# Reading a Redoxin Active Site: A Nanobody at the Cys-Ala-Asp-Cys Turn

The most distinctive residue of this site is a cysteine, the first of two in a Cys-Ala-Asp-Cys turn. Redoxins use such a pair to pass electrons by opening and closing a disulfide. The target is NrdH-redoxin from Bacillota, and the binder is a nanobody that reaches the turn mainly through its long CDR3. Residues are numbered sequentially along each chain shown, so the nanobody numbers follow no antibody scheme.

Target, NrdH-redoxin: MAHKVEVYVQPGCADCRQAEEFLRELGIPFESYDVTADPEAYDRLVNRYESRVTATVVIDGQVFRGFGRNREAIARALQD

Starting nanobody: QVQLVESGGGLVQAGDSLRLSCAASGRASSFSLMGWFRQALGKEREFVAVIDGNSGSTYYTDSVKGRFTISRDNAKNTVYLQMNSLKPEDTAVYYCARIEFTPDGDYDDYEIDTYWGQGTQVTVSS

This is the structural model for those sequences.
């Protein structure tokens, strides 16, 4: 089943690069938002998703604050 | 620790100009953005403009493009918002914001800390 996946990133963020590489290697389509260049994405991250972490991965509305610290949970969410 | 002081708000007529200032103190050395958000009565706070502290790149919400200009004076540690061709819909409390990104040593992710000024009222009468 197709998932709606968003990744909130910034330049120089290794966790962000790892999140995007992980999704690409699995063939999972996602939208990537650079919160330093897209203030509306920044606002969604902080106010809608209540996250203060990059990377943040959102899968079908479920928010994972940090990729590396949530890698197993993210992988499980994508298998459903 | 960052402290932000806004100034320059007021009551003006449609078509007028105002210049907002935001002086920052207690600056950390981490990567940061500075900018302006606004909140009209009964609405959610919305993004207006930001400037990148390193590159100087600027970003604006669509409704202010061509009318508002954000700029920075590094010597004074101050960010400005020049607001031209003001409209009644620009009426809001304008908040200066500083957004800092701090790396986490354990997971290679970043924490975001947002510092807000106390706000300055801009009222544009028709």
């Amino acid at each position: 089943m197709a998932h709606k996946v968003e990744v909130y990133v910034q330049p120089g963020c290794a966790d962000c690069r790892q999140a995007e590489e992980f999704l690409r290697e699995l063939g999972i389509p996602f939208e990537s938002y650079d919160v330093t260049a897209d203030p509306e994405a920044y606002d969604r991250l902080v106010n809608r998703y209540e996250s203060r972490v990059t990377a943040t991965v959102v899968i079908d509305g479920q928010v994972f604050r940090g990729f590396g610290r949530n890698r197993e949970a993210i992988a499980r969410a994508l298998q459903d | 620790q960052v402290q932000l002081v806004e100034s320059g708000g007021g009551l003006v007529q449609a078509g007028d100009s105002l210049r907002l200032s935001c002086a920052a103190s207690g600056r950390a050395s981490s990567f940061s953005l500075m900018g302006w958000f606004r909140q009209a009565l009964g609405k959610e706070r919305e993004f207006v403009a930001v400037i990148d502290g390193n590159s100087g790149s600027t970003y604006y919400t669509d409704s202010v493009k061509g009318r508002f200009t954000i700029s920075r004076d590094n010597a004074k540690n101050t960010v400005y918002l020049q607001m031209n061709s003001l409209k009644p819909e620009d009426t809001a409390v304008y908040y200066c914001a500083r957004i800092e990104f701090t790396p986490d040593g354990d997971y290679d992710d970043y924490e975001i800390d947002t510092y807000w000024g106390q706000g300055t009222q801009v009222t544009v009468s028709s």

Structures and outcomes here are all computed, not measured: each variant is judged by how a structure prediction model scores its interface.

On the target, Cys13 sits among Gln10, Gly12, Ala14 and Asp15. To one side lies a patch made of Val35, Thr36, Ala37, Pro39 and Tyr42; to the other are Arg52, Val53, Thr54 and Arg69. In the starting model, the nanobody's Tyr110 packs on Gln10 and Cys13, Phe101 covers Gln10, Val35 and Thr36, and Asp104 and Asp109 form salt bridges with Arg69. Each mutant below is compared with the incumbent, the best design so far.

## The Pro39 patch and the arginine side

The first mutant joins Tyr59→Trp in CDR2 + Asp104→Glu in CDR3. It is a much poorer predicted binder, and the incumbent stays. Tyr59 had packed on the target's Ala37 and Pro39, while Asp104 paired with Arg69. The mutant is not placed with confidence, so its contacts cannot be read. Glu keeps the negative charge of Asp, so charge loss is not the explanation, and the cause remains open.

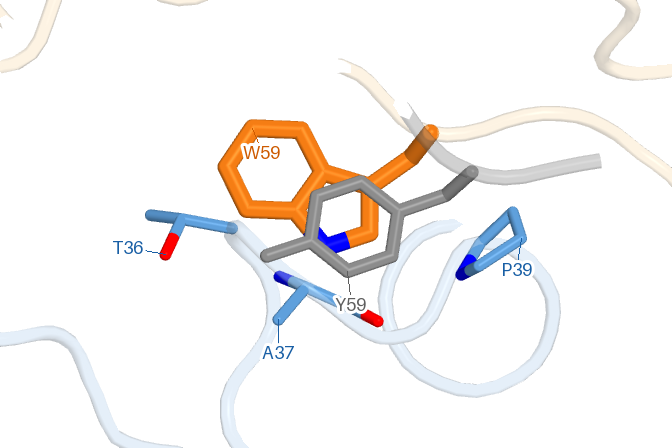
Tyr59→Trp, with the old side chain in gray, the new one in orange and the target's Thr36, Ala37 and Pro39 in blue. Throughout, dashed lines are the polar contacts of just the one model drawn; only those that persist from model to model count as bonds in the text.

Next come two CDR3 substitutions, Asp109→Tyr + Glu111→Pro. By the score this mutant is far inferior, and it is set aside. Asp109 had paired with Arg69 and packed on Asp15 and Val53; Tyr109 packs on Val53 and Arg69. Pro111 makes only glancing contacts, as Glu111 did. Elsewhere, Tyr110 gains a side-chain hydrogen bond to the backbone of Ala14, but Phe31 leaves Thr36, and both Asp104 and Tyr107 lose Arg69. A bulky Tyr and a rigid Pro may together disturb the loop, though the pair cannot be separated.

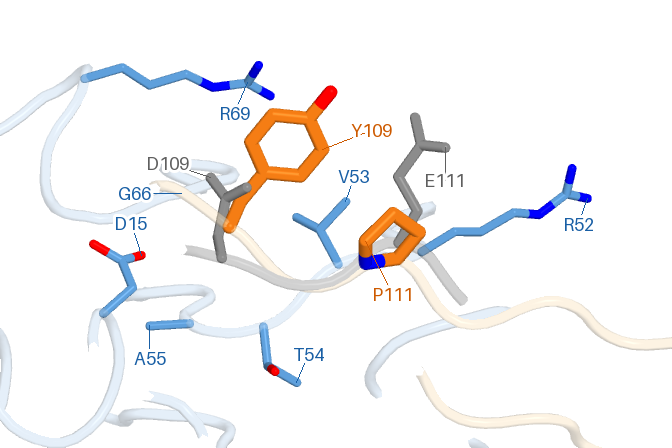
Asp109→Tyr and Glu111→Pro, near the target's Asp15, Arg52, Val53, Thr54, Ala55, Gly66 and Arg69.

Tyr107→Phe + Ile112→Val also fall in CDR3. The pair is predicted to bind much worse, leaving the incumbent unchanged. Tyr107 had packed on Arg69; Ile112 had packed on Arg52 and joined it through a backbone-to-backbone hydrogen bond. Phe lacks only the hydroxyl of Tyr, and Val is only slightly smaller than Ile. With no trustworthy pose for the mutant, the size of the drop goes unexplained.

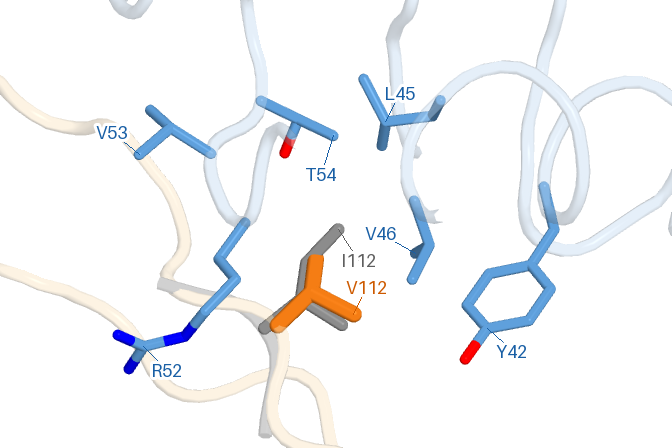
Ile112→Val, near the target's Tyr42, Leu45, Val46, Arg52, Val53 and Thr54.

## Asp15 and the CDR1 edge

Asp52→Asn in CDR2 + Asp108→Gly in CDR3 make the next mutant. It is a better predicted binder and becomes the incumbent. Residue 52 goes from no steady contact to a light touch on Thr36. At 108, the Asp side chain had packed on Ala14 while its backbone bonded to that of Asp15; Gly108 gives up the packing, but its backbone now bonds to both Ala14 and Asp15. Removing a negative charge beside the target's Asp15 probably helps, although the two substitutions were not tested apart.

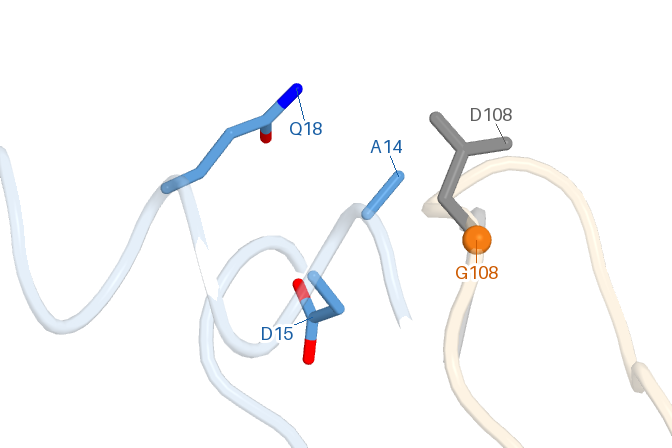
Asp108→Gly, near the target's Ala14, Asp15 and Gln18.

Leu33→Arg in CDR1 + Gly108→Asn in CDR3 follow. This mutant is far inferior by the score, so Leu33 and Gly108 remain. Leu33 had packed on Thr36, and Gly108 had held Ala14 and Asp15 through its backbone. The model offers no dependable placement for the replacements. A charged Arg is likely a poor substitute for a greasy Leu in a packing contact, but Asn108 may share the blame.

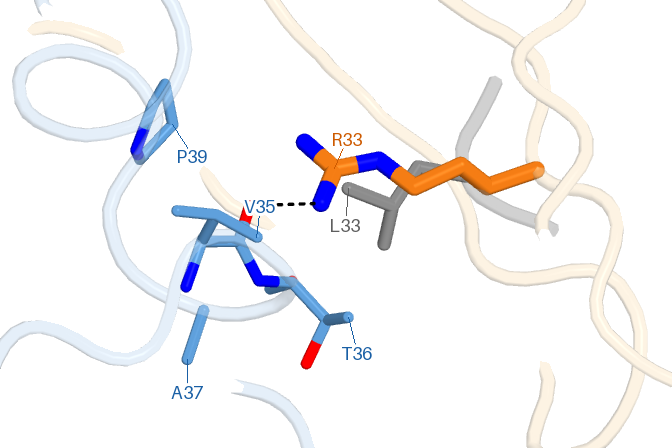
Leu33→Arg, near the target's Val35, Thr36, Ala37 and Pro39.

Ser32→Tyr, also in CDR1, is tested alone. The mutant is predicted to bind better and is carried forward as the incumbent. Neither Ser32 nor Tyr32 has a steady contact with the target, so the contacts do not explain the gain.

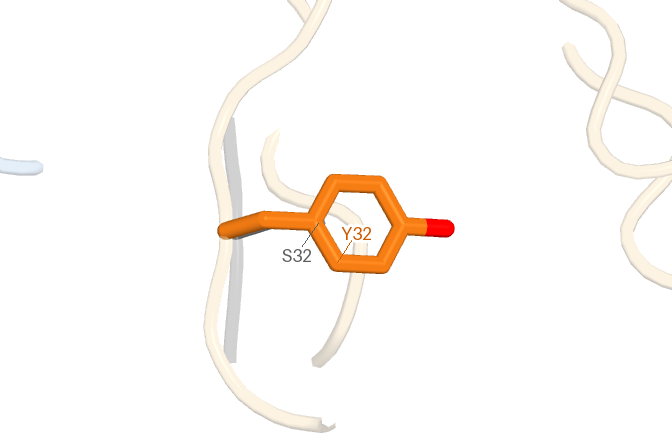
Ser32→Tyr, with no target residue close enough to be drawn.

Leu33→Val + Ile112→Lys pair CDR1 with CDR3. The result is a much poorer predicted binder, and the incumbent holds. Leu33 had packed on Thr36; Ile112 had packed on Arg52 and shared a backbone hydrogen bond with it. The mutant's own pose is too uncertain to interpret. Lys112 would bring a positive charge toward the positive Arg52, a plausible source of repulsion, while Val33 also offers less bulk than Leu.

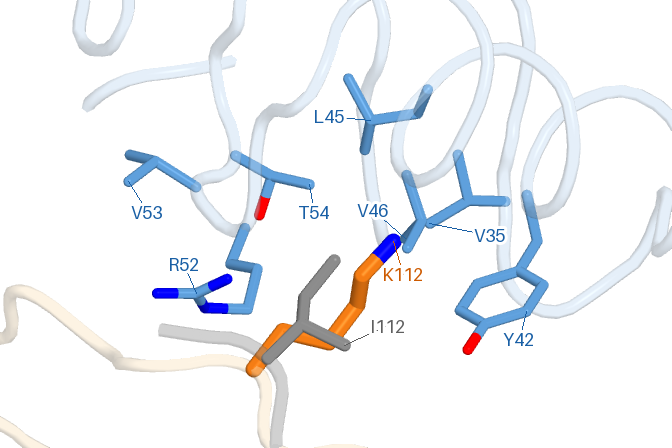
Ile112→Lys, laid onto the earlier design's pose, near the target's Val35, Tyr42, Leu45, Val46, Arg52, Val53 and Thr54.

## Gln10, Thr36 and Arg69 under CDR3

Phe101→Leu changes a single CDR3 side chain. By the score the mutant is far inferior, and Phe101 stays. The Phe had packed on Gln10, Val35 and Thr36, whereas Leu101 keeps only Gln10. Asn52 gains a side-chain hydrogen bond to the backbone of Thr36, but Asp104 loses its salt bridge with Arg69. The likeliest reason is that Leu, smaller and without an aromatic ring, covers less of the target.

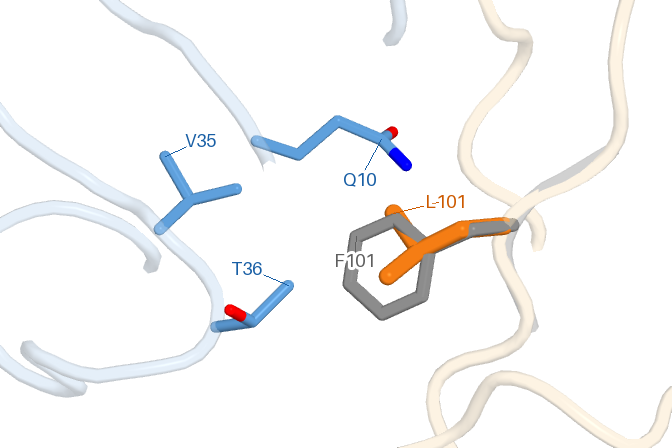
Phe101→Leu, near the target's Gln10, Val35 and Thr36.

Asp104→Tyr is another lone CDR3 substitution. The mutant scores about the same as the incumbent, which is kept. Asp104's salt bridge with Arg69 gives way to light touches on Val53 and Arg69. The exchange suggests that this salt bridge adds little to the prediction, or that the Tyr makes up for it.

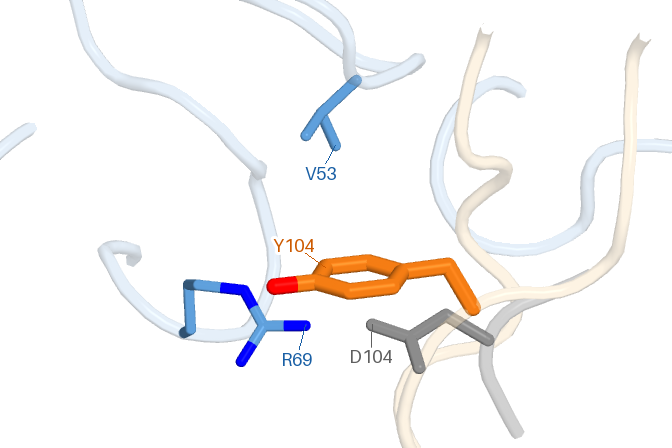
Asp104→Tyr, near the target's Val53 and Arg69.

Tyr107→Pro + Tyr110→Pro replace two CDR3 aromatics. This mutant is predicted to bind much worse, and both Tyr residues stay. Tyr107 had packed on Gly68 and Arg69. Tyr110 had packed on Gln10, Gly12 and Cys13, with a side-chain hydrogen bond to the backbone of Gly12 and a backbone-to-backbone one with Thr54. No reliable pose replaces these contacts. Pro removes the aromatic ring and is a poor backbone hydrogen-bonding partner, which may account for the loss.

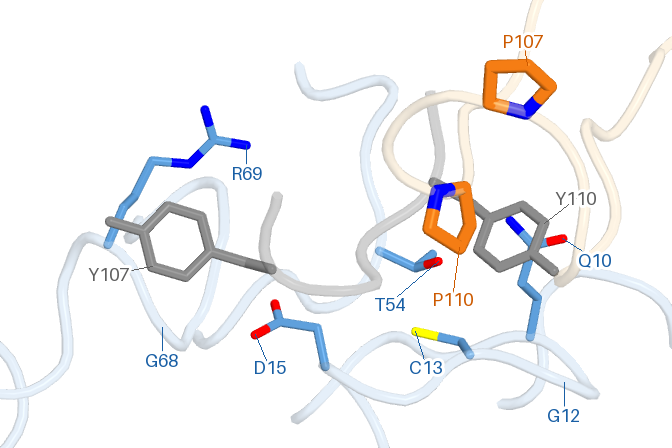
Tyr107→Pro and Tyr110→Pro, near the target's Gln10, Gly12, Cys13, Asp15, Thr54, Gly68 and Arg69.

## From the Pro39 patch back to Asp15

Phe31→Leu in CDR1 + Tyr59→Ala in CDR2 form the next mutant. It is a poorer predicted binder, so neither change is adopted. Phe31 had packed on Thr36, but Leu31 merely grazes Gln10. Tyr59 had covered Ala37 and Pro39; Ala59 retains only Pro39, and nearby Val50 loses its own contact there. The small Ala probably leaves part of the patch uncovered, though Leu31 could contribute.

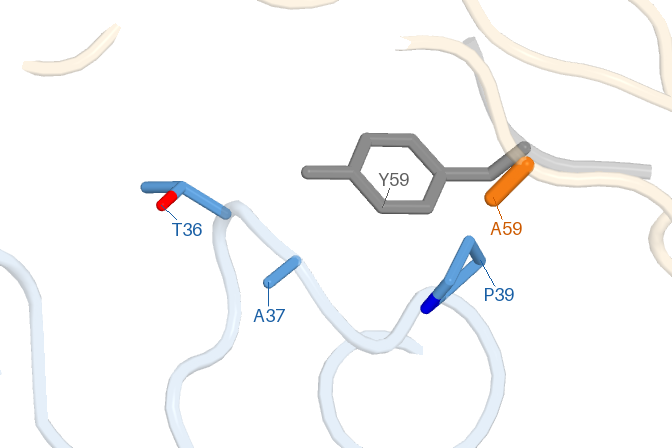
Tyr59→Ala, near the target's Thr36, Ala37 and Pro39.

Phe101→Gln returns to the CDR3 position facing Gln10. The mutant is far inferior by the score, and Phe101 is retained. Gln101 packs on Gln10 and hydrogen-bonds to it, but the packing on Val35 and Thr36 disappears. Asn52 again gains a side-chain hydrogen bond to the backbone of Thr36. It seems that these polar contacts do not repay the loss of a large aromatic surface.

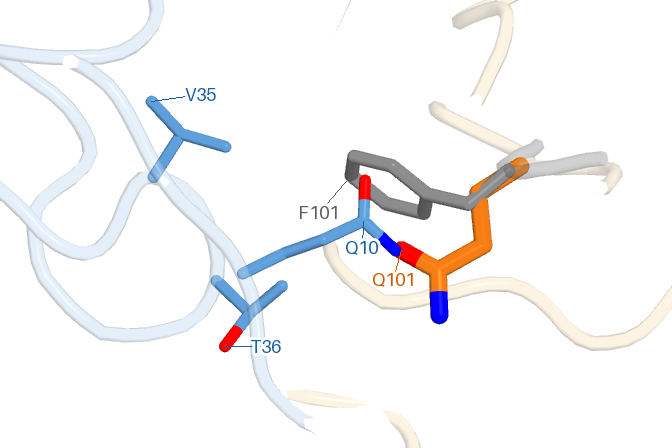
Phe101→Gln, near the target's Gln10, Val35 and Thr36.

Tyr107→Asp + Gly108→Asp place two acids side by side in CDR3. The score hardly moves, and the incumbent is kept. Asp107 swaps packing on Gly68 and Arg69 for a salt bridge with Arg69, while Asp104 loses its own. Asp108 packs on Ala14 and Asp15 but keeps a backbone hydrogen bond only with Asp15. Attraction to Arg69 may offset repulsion from Asp15.

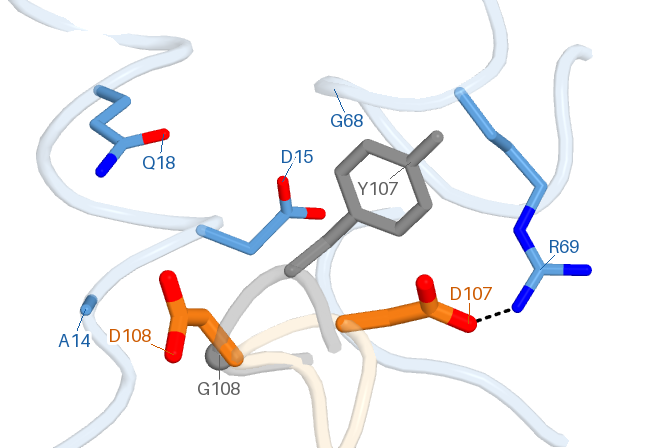
Tyr107→Asp and Gly108→Asp, near the target's Ala14, Asp15, Gln18, Gly68 and Arg69.

Phe31→Glu in CDR1 + Asp109→Thr in CDR3 come next. The mutant is a better predicted binder and takes over as the incumbent. Glu31 gives up packing on Thr36 and only brushes Gln10. Asp109 had paired with Arg69 while sitting close to the like-charged Asp15; Thr109 packs on Asp15, Val53 and Thr54. Tyr107 gains a backbone hydrogen bond with that of Asp15, though Asp104 loses Arg69 and Tyr110 its side-chain bond to Gly12. Relief of repulsion at Asp15 is a reasonable inference, but the share due to Glu31 is unknown.

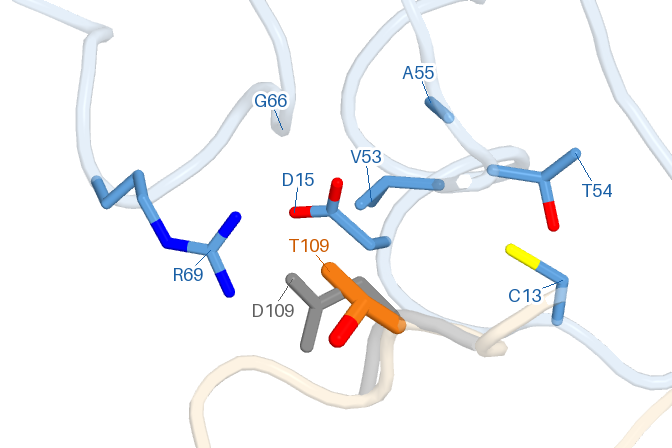
Asp109→Thr, near the target's Cys13, Asp15, Val53, Thr54, Ala55, Gly66 and Arg69.

## Tyr42, Cys13 and Arg52

Leu33→Trp in CDR1 + Val50→Ala in CDR2 make a mutant that is predicted to bind worse, so the incumbent remains. Leu33 had packed on Thr36 alone. Trp33 packs on Thr36, Pro39 and Tyr42 and adds a side-chain hydrogen bond to the backbone of Val35, while Ala50 still packs on Pro39 as Val50 did. The contacts therefore do not explain the decline.

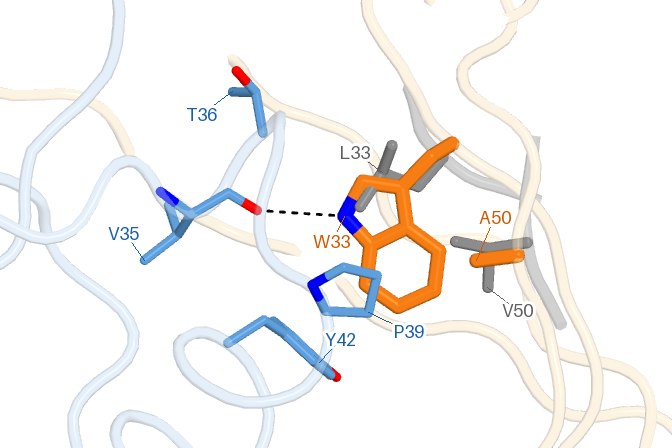
Leu33→Trp and Val50→Ala, near the target's Val35, Thr36, Pro39 and Tyr42.

Thr109→Asp + Tyr110→His alter neighboring CDR3 residues. The mutant is inferior by the score, and Thr109 and Tyr110 stay. Asp109 regains the salt bridge with Arg69 but again sits near the like-charged Asp15. His110 keeps Gln10, Cys13 and the backbone bond with Thr54 but loses Gly12, and Tyr107 loses its backbone bond with Asp15. Renewed repulsion at Asp15 may contribute, as may the smaller ring of His.

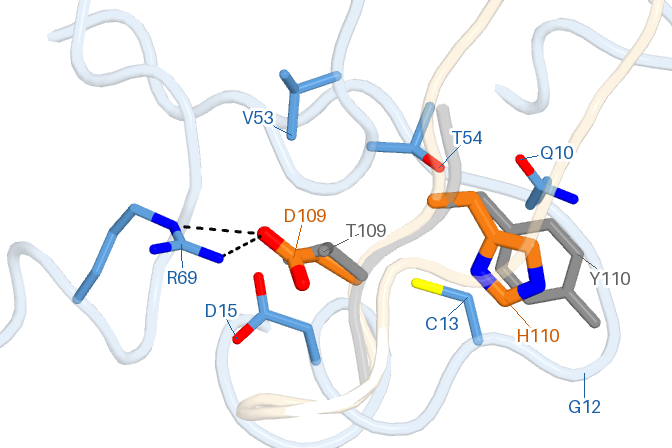
Thr109→Asp and Tyr110→His, near the target's Gln10, Gly12, Cys13, Asp15, Val53, Thr54 and Arg69.

Tyr107→Lys + Asp113→Ser, both in CDR3, give a mutant level with the incumbent, which is not replaced. Lys107 only skims Asp15 and Arg69, without the backbone bond to Asp15 or the packing on Gly68 that Tyr107 had. Asp113's salt bridge with Arg52 also vanishes, since Ser113 has no steady contact. Why these losses cost nothing in the prediction is not evident from the contacts.

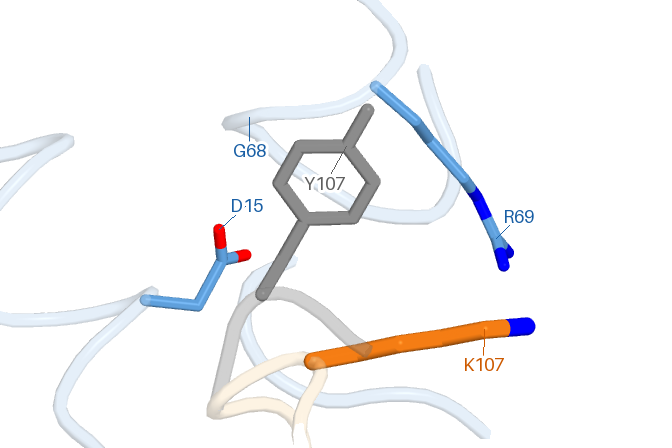
Tyr107→Lys, near the target's Asp15, Gly68 and Arg69.

## The best design and what the site wants

The best design overall carries Phe31→Glu, Ser32→Tyr, Asp52→Asn, Asp108→Gly and Asp109→Thr, and is a far better predicted binder than the starting nanobody.

Best nanobody: QVQLVESGGGLVQAGDSLRLSCAASGRASSEYLMGWFRQALGKEREFVAVINGNSGSTYYTDSVKGRFTISRDNAKNTVYLQMNSLKPEDTAVYYCARIEFTPDGDYGTYEIDTYWGQGTQVTVSS

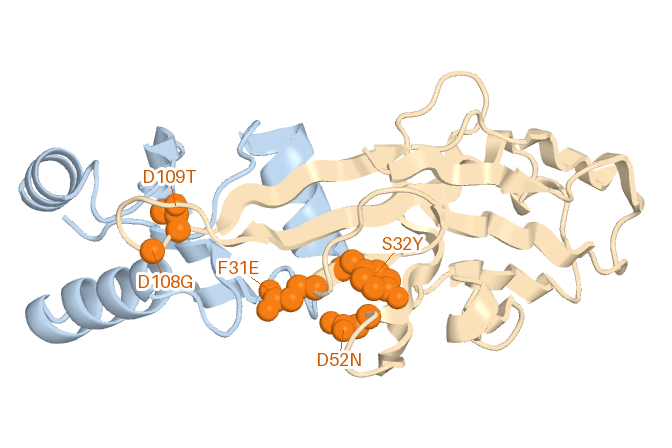
The whole complex, with the target in pale blue, the binder in pale orange and the side chains that differ from the start as orange spheres.

The predictions favor a large aromatic at binder position 101, where Phe spans Gln10 and Thr36. This is the firmest lesson, because Leu and Gln each fail there alone. Tyr110, beside Cys13, also looks valuable, though His and Pro were tried only in pairs.

Around Asp15, the predictions favor small, uncharged residues: Gly108, which bonds through its backbone, and Thr109. The evidence comes from paired substitutions, and Asp108 is tolerated when Asp107 accompanies it. Near Thr36 and Pro39, Leu33 and Tyr59 are the best choices seen; every replacement tried belongs to a poorer pair. Ile112 likewise looks preferable to Val or Lys beside Arg52.

Other positions are more forgiving. Tyr can replace Asp104 without a predicted cost, and position 107 accepts Asp or Lys in the pairs tested. Acidic residues facing Arg52 make sense by charge, yet losing Asp113 alongside Tyr107 changes little. Tyr32 helps without touching the target, a reminder that contacts do not tell everything.

What the predictions advise against is trimming the aromatic at 101. With less certainty, they also disfavor proline within CDR3, extra negative charge beside Asp15 and positive charge beside Arg52.